The starting design is an 87-residue helical minibinder that lays its first helix across arsenate reductase from Streptomyces, with its second helix touching one edge of the site.

Target sequence: MTFGPDCGCTITAAPGPVPVRLSRTRPAPEPGLEAWRRAPVACTLGGTELGERTERWRTLVGRAERREPIPDGLRLVFSSGAGLAAEVAALAAAEQSCCAFFDFTLRLAPDALQLDVRAPEGAAEMLADLFGVTA

Starting binder: GEEEKELKMRIVAHMYKRKLSLAIVKLKKYKPEGKKYLEKVRKEMKKFLDEKMEKYFGKNDDEELKKMKKELEELFEKEMKEEIKKQ

The two are predicted to dock like this:
């Protein structure tokens, strides 16, 4: 045990170009949001795979009971069910792994299955267009 | 800002690539007459891209946007012509 805690060690220097960031609030900022913004644009799906993925999204979105805007995003609400929940989760995970433009949140509730898609400010308006949803 | 613009550009490019992939799916599945199909889809893809560029960036035509548009159109030509050549 050392006494004399003169360790007034402060923070390291501010990082890059922007001293003011939303991620400065708590130790648990949303690093996923920051990381996915810098993810590679190029999806590794080639040839027909991206088109087939797009058709799967259209089919899945067509099964949603509700489609509604949320802050910075889009909410899709489905009937509850383990089979449908697995399909939604798999498609969202696959999309995130290859084309990391958006943040997906899946919520399982006793009477509902909900998928939230969010984007950074300014890009949220593109979500309906990208996922083929009419408001 | 600049980060928001870059993200929008990446998403528009993604939308374009999705549509191009769907056109290739149809080409492989139905094997339409390649020259006529290419001309039809080129017109549709140009209209699509022009509409998305205007919708999300306005009528500004700065150099980054011009470059992205050219790169996407080149990608279209390359992918479609390669697929038609295989048939």
């Amino acid at each position: 045990m050392t006494f004399g805690p003169d360790c007034g060690c402060t923070i390291t220097a501010a990082p890059g170009p922007v001293p003011v960031r939303l991620s400065r609030t708590r130790p648990a900022p949303e690093p996923g949001l920051e990381a996915w913004r810098r993810a590679p644009v190029a999806c590794t799906l080639g040839g027909t795979e991206l088109g087939e993925r797009t058709e799967r999204w259209r089919t899945l979105v067509g099964r949603a009971e509700r489609r509604e805007p949320i802050p910075d995003g889009l909410r899709l609400v489905f009937s509850s069910g383990a089979g449908l929940a697995a399909e939604v989760a798999a498609l969202a995970a696959a999309e995130q792994s290859c084309c990391a433009f958006f943040d997906f949140t899946l919520r399982l509730a006793p009477d509902a299955l909900q998928l939230d898609v969010r984007a950074p400010e300014g890009a949220a308006e593109m979500l309906a267009d990208l996922f083929g949803v009419t408001a | 800002g600049e980060e928001e613009k870059e993200l929008k550009m990446r998403i528009v490019a993604h939308m374009y690539k999705r549509k191009l992939s769907l056109a290739i799916v149809k080409l492989k599945k139905y094997k339409p007459e390649g020259k006529k199909y290419l001309e039809k889809v080129r017109k549709e893809m140009k209209k699509f891209l022009d509409e998305k560029m205007e919708k999300y960036f306005g009528k500004n035509d700065d150099e980054e946007l011009k470059k992205m548009k050219k790169e996407l159109e080149e990608l279209f030509e390359k992918e479609m012509k390669e697929e038609i050549k295989k048939q």

Nothing here is measured at the bench: both the structures and the effects of the swaps are computed predictions.

Below, target residues are labelled as such, and all others belong to the binder. Early in helix 1, L7, R10 and I11 lie against target loops carrying V41, F101 and A123. Midway along, R18 rests on target L50, T54 and L130 and forms a salt bridge with target E95. Farther on, V25 and K28 reach target T48. From helix 2, K52, K55 and Y56 gather around target D129.

Each design is compared with the parent sequence, meaning the best one so far, and its swaps are carried forward only if it improves on that parent.

## Design 1: R10->Q and H14->M

Together, R10->Q and H14->M yield a binder predicted to grip the target about as firmly as the parent sequence. Q10 keeps the arginine's contact with target V41. M14 still touches target L130 and adds target F101 and F102, suitable neighbours for a flexible, nonpolar side chain. Some packing on target T48 is lost farther along the helix, which may offset the gain.

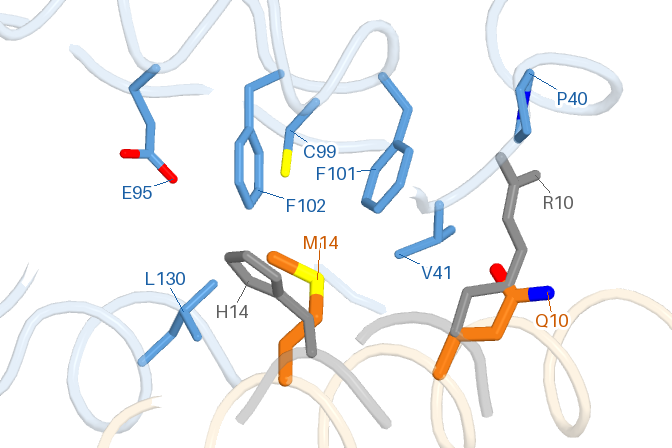
H14->M and R10->Q, with old side chains in gray, new ones in orange, and target residues including V41, F101 and F102 in blue. Here and below, any dashes link polar atoms that lie close in one sampled model; the text follows the consensus of the predictions, so the two can differ.

## Design 2: E4->N and K28->Q

With E4->N and K28->Q, the predicted effect on binding is neutral. Near the start of helix 1, N4 only grazes target G122, where E4 was packed. At the other end, Q28 trades packing against target T48 for a hydrogen bond to it. Neither original charge appears essential.

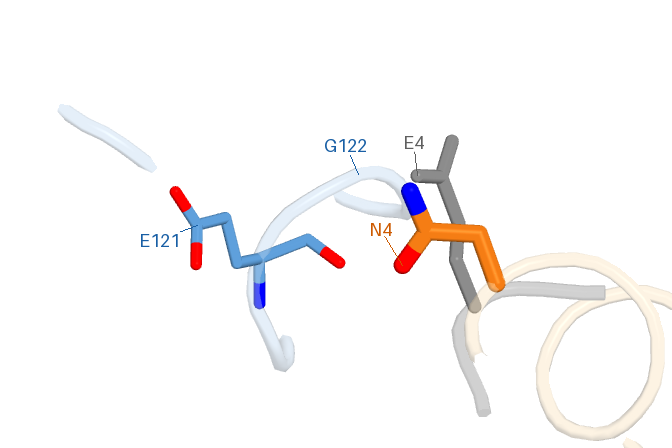
E4->N beside target E121 and G122.

## Design 3: R18->Y

The R18->Y variant behaves in the prediction as a weaker binder. Arginine lays its long stem against target L50, T54 and L130, while its charged tip pairs with target E95, and it also hydrogen-bonds to the backbone of target L130. With tyrosine, the binder cannot be placed reliably. A rigid, neutral ring probably cannot supply the same mix of packing and charge.

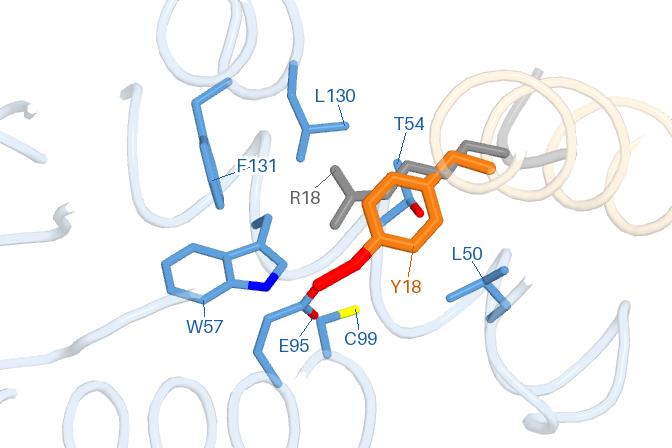
R18->Y among target L50, T54, E95 and L130.

## Design 4: R18->D and Y56->F

Pairing R18->D with Y56->F gives a binder expected to hold the target far less firmly, and no dependable bound arrangement emerges. Aspartate would bring a short, negative side chain toward target E95, while phenylalanine lacks the hydroxyl that Y56 offers target D129. Design 3 points suspicion at position 18, although the two effects are not separated here.

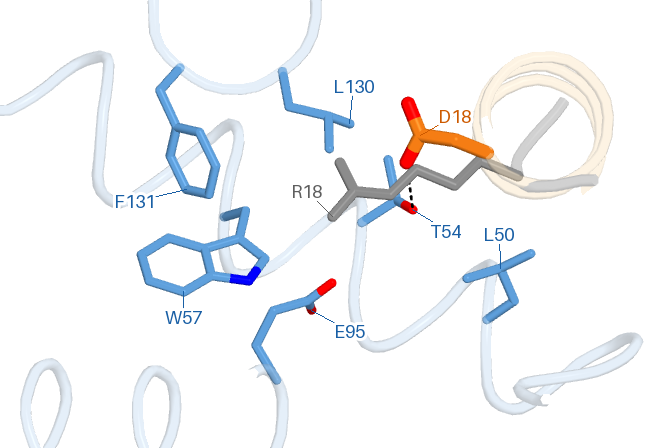
R18->D with target L50, T54, E95 and L130.

## Design 5: I11->L

For I11->L, the computed binding outlook is neutral. Isoleucine touches target F101 and M126, whereas leucine keeps the methionine and turns to target V41 and A123. The binder shifts as well, and salt bridges form from K29 to target E55 and from K55 to target E125. The site seems to accommodate either branching pattern at this size.

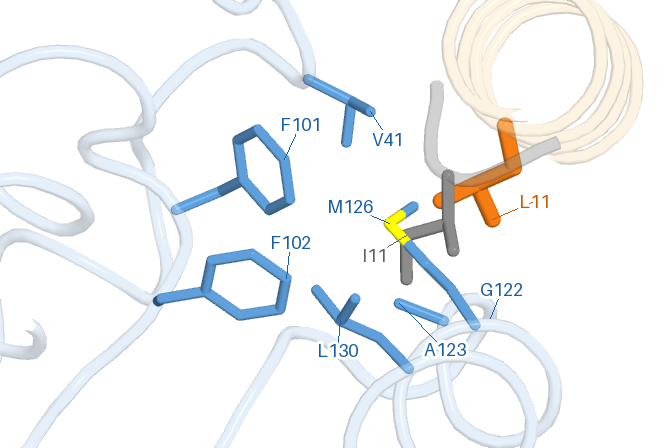
I11->L among target V41, F101, A123 and M126.

## Design 6: I24->L

Variant I24->L is modelled as an improved binder. Isoleucine, late in helix 1, only brushes target T48, while leucine settles against target G47. Glycine leaves its backbone exposed, and a side chain that branches farther out may cover it better. Leucine also generally suits helices better than isoleucine does. Although K28 and K52 lose some packing, L24 joins the parent sequence.

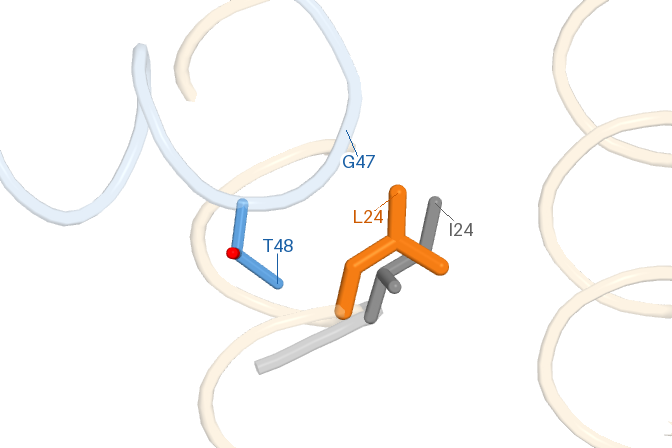
I24->L next to target G47 and T48.

## Design 7: Y56->E

Y56->E produces a binder with a firmer predicted grip than the parent sequence. The local contacts do not explain this. Tyrosine in helix 2 lies on target E125 and M126 and hydrogen-bonds to target D129, whereas glutamate gives these up and puts a negative charge near target E125.

Helix 1 adjusts too: I11 gains target G122 and loses target M126, and M15 trades target D129 for target E125. Removing the bulky ring may let the main helix seat better. E56 is carried forward.

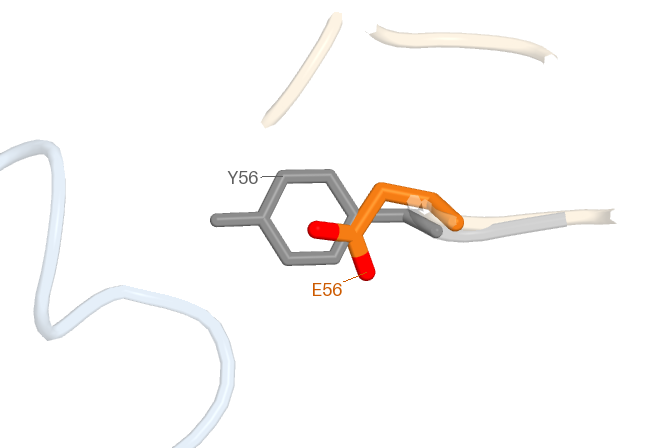
Y56->E, with the old binder laid onto the new pose and no target residue close enough to draw.

## Design 8: H14->M and L22->W

With H14->M and L22->W, the predicted effect on binding is negative. In this parent, H14 nestles among target C43, L50, C99, F101 and M126. Methionine exchanges target L50 and C99 for target V41 and A42. At position 22, tryptophan leaves target G51 and spreads over target T54, E55 and R58, while L24 loses target G47.

The large ring may be displacing the helix. M14 is tolerated in design 1, but with a different parent and partner swap, so the blame remains uncertain.

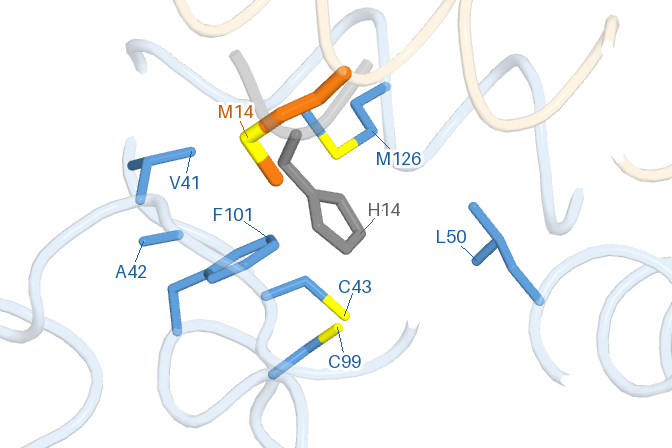
H14->M amid target V41, C43, F101 and M126.

## Design 9: M15->R and S21->G

The variant carrying M15->R and S21->G comes out as a stronger binder in the prediction. R15 preserves methionine's packing on target E125 and M126 and adds salt bridges to target E125 and D129, a good chemical match for this acidic stretch. G21 gives up serine's hydrogen bonds to the target backbone at G47, T48, L50 and G51. Nearby, V25 gains target E55, and K28 pairs with target E52.

The new charge, the extra room at position 21, or both could be responsible. Both swaps enter the parent sequence.

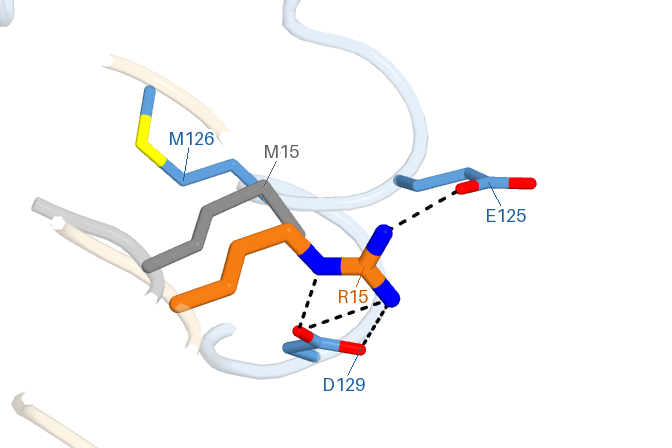
M15->R facing target E125, M126 and D129.

## Design 10: R18->I and E79->M

R18->I with E79->M yields a binder predicted to grip far less firmly, with no trustworthy placement on the target. Isoleucine can replace neither arginine's salt bridge to target E95 nor its hydrogen bond to target T54. E79, in helix 3, only skims target G47, so position 18 is the likelier cause, though both may contribute.

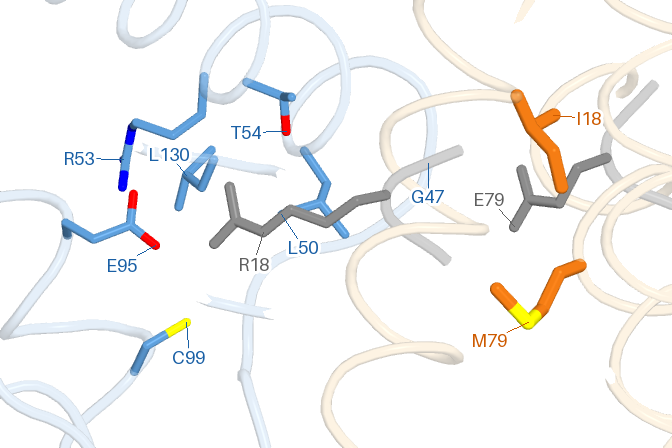
R18->I and E79->M laid onto the parent's pose, near target G47, T54, E95 and L130.

## Design 11: R10->E and G21->A

The modelled outlook for R10->E with G21->A is little change in binding. Despite the reversed charge, E10 stays on target V41 and adds a hydrogen bond to its backbone, suggesting that the side chain's stem matters more here than its charge. The methyl group of A21 reaches target L50, but the pair brings no net benefit.

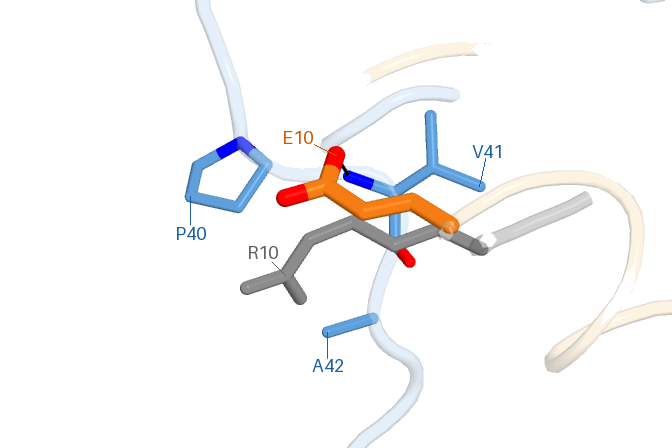
R10->E alongside target P40, V41 and A42.

## Design 12: K55->N and E56->N

The variant with K55->N and E56->N is predicted to bind on a par with the parent sequence. Neither asparagine keeps a steady contact, so an attraction to target E125 and a repulsion from it vanish together. They may cancel, or both may be weak. This fits the idea that design 7 benefits mainly from shedding tyrosine.

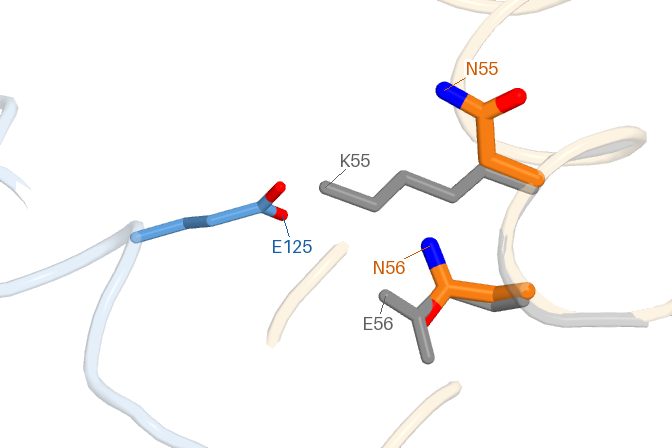
K55->N and E56->N near target E125.

## Design 13: L7->F and K55->H

L7->F and K55->H give a binder expected to hold on about as firmly as its parent. Phenylalanine retains leucine's contact with target V41 and extends over target P120, E121 and G122. H55 loses the salt bridge to target E125 and hardly reaches it. Broader contact with a loop does not necessarily make a better design.

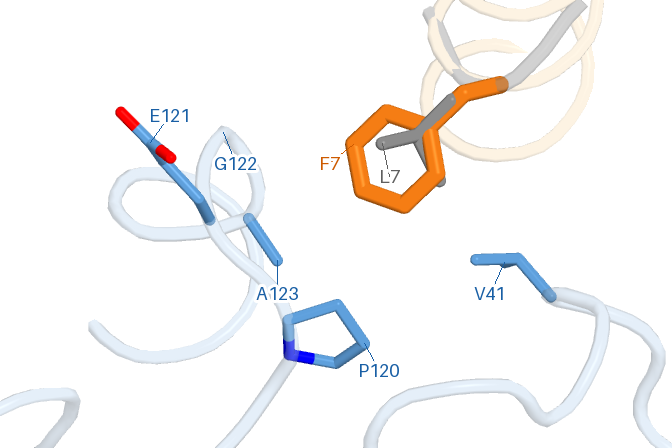
L7->F by target V41, P120, E121 and G122.

## Design 14: I11->Y

For I11->Y, the predicted binding outlook is strongly negative. Isoleucine fits against target V41, G122 and A123, and with tyrosine no convincing complex is obtained. Since leucine is tolerated in design 5, the probable trouble is a large, polar-tipped ring in a tight space beside the target backbone.

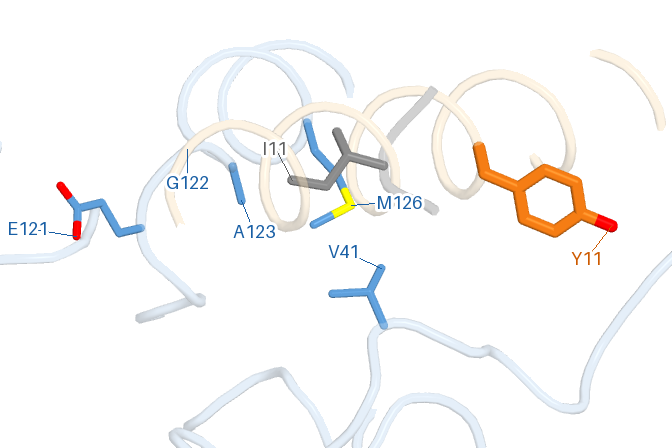
I11->Y laid onto the parent's pose, with target V41, G122, A123 and M126.

## Design 15: K55->E

Variant K55->E behaves, as modelled, like a binder equivalent to the parent sequence. A salt bridge to target E125 becomes a meeting of like charges at no evident cost. At this edge of the interface, water probably screens the charges.

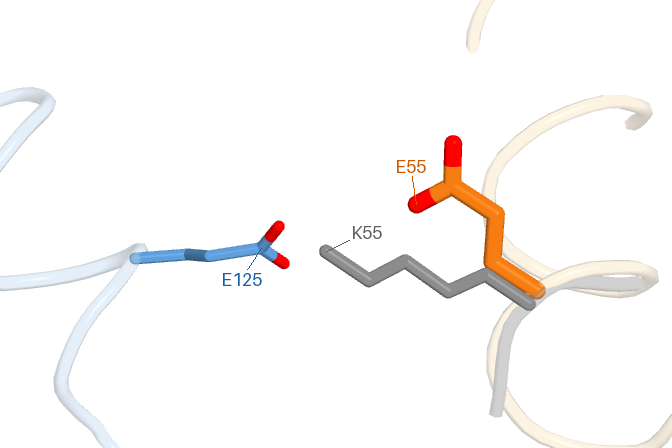
K55->E opposite target E125.

## Design 16: R18->V

R18->V leaves a binder with a far weaker predicted grip, and its position on the target becomes uncertain. Valine has no charge to offer target E95 and is probably too short to span target L50, T54 and L130. With no accompanying swap, this design shows that a change at position 18 is enough for a large loss.

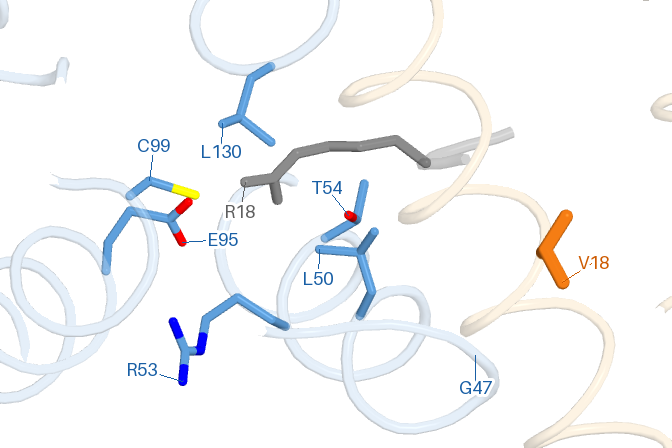
R18->V laid onto the parent's pose, among target L50, T54, E95 and L130.

## Design 17: E83->D

The expected effect of E83->D on binding is neutral. Glutamate in helix 3 scarcely meets target T48, while the shorter aspartate hydrogen-bonds to it. A peripheral hydrogen bond competes with water, which may be why it adds so little.

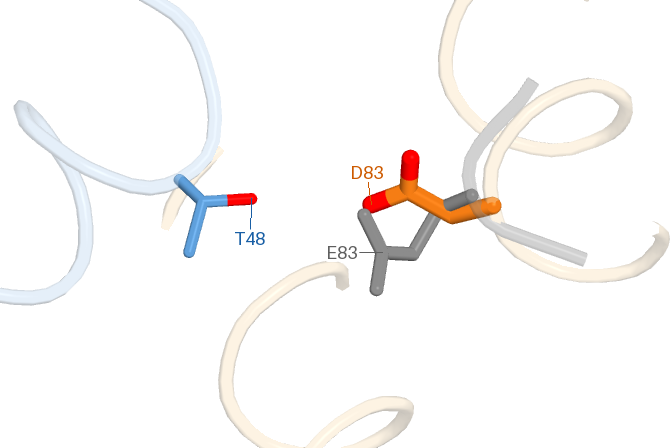
E83->D beside target T48.

## Design 18: E79->V

Variant E79->V is predicted to be a poorer binder. Glutamate's glancing contact with target G47 disappears, and elsewhere K28 loses its salt bridge to target E52 while L22 regains target G51. So faint a direct contact explains little. Valine, a modest helix former, may instead disturb how helix 3 supports helix 1.

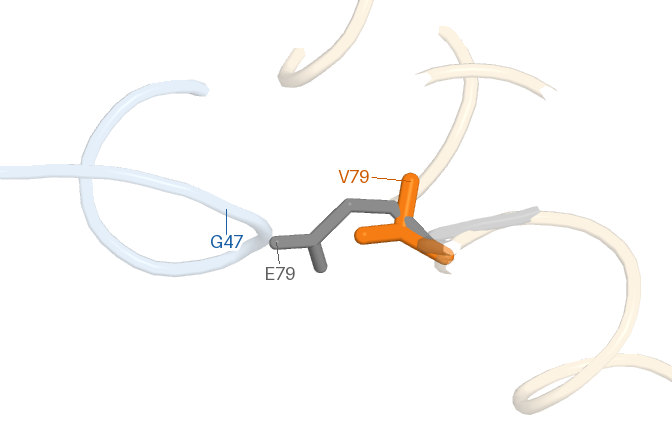
E79->V near target G47.

## The best design and what the target wants

The best design overall is design 9, which carries M15->R, S21->G, I24->L and Y56->E and is predicted to bind far better than the start.

Final sequence: GEEEKELKMRIVAHRYKRKLGLALVKLKKYKPEGKKYLEKVRKEMKKFLDEKMEKEFGKNDDEELKKMKKELEELFEKEMKEEIKKQ

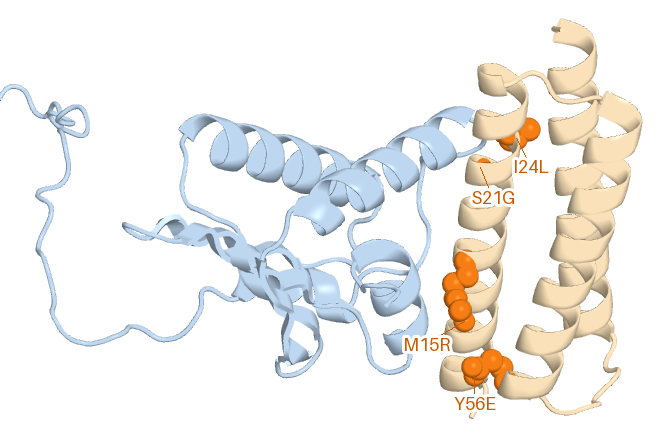
The whole final complex, with the target in pale blue, the binder in pale orange, and side chains that differ from the start as orange spheres.

The predictions favor an interface carried by helix 1. Their clearest preference is arginine at position 18, packed on target L50, T54 and L130 and paired with target E95. Every design that replaces it fares worse. Position 11 calls for a medium-sized aliphatic side chain, isoleucine or leucine, and position 24 for leucine against target G47. Arginine at 15, facing target E125 and D129, is favored in combination with glycine at 21, where alanine also seems acceptable.

Positions 4, 7, 10, 28, 55 and 83 accept the swaps tried without benefit, and position 56 is well served by a smaller polar residue. The predictions argue against tyrosine at 11 or 56, valine at 79, and the combination of methionine at 14 with tryptophan at 22.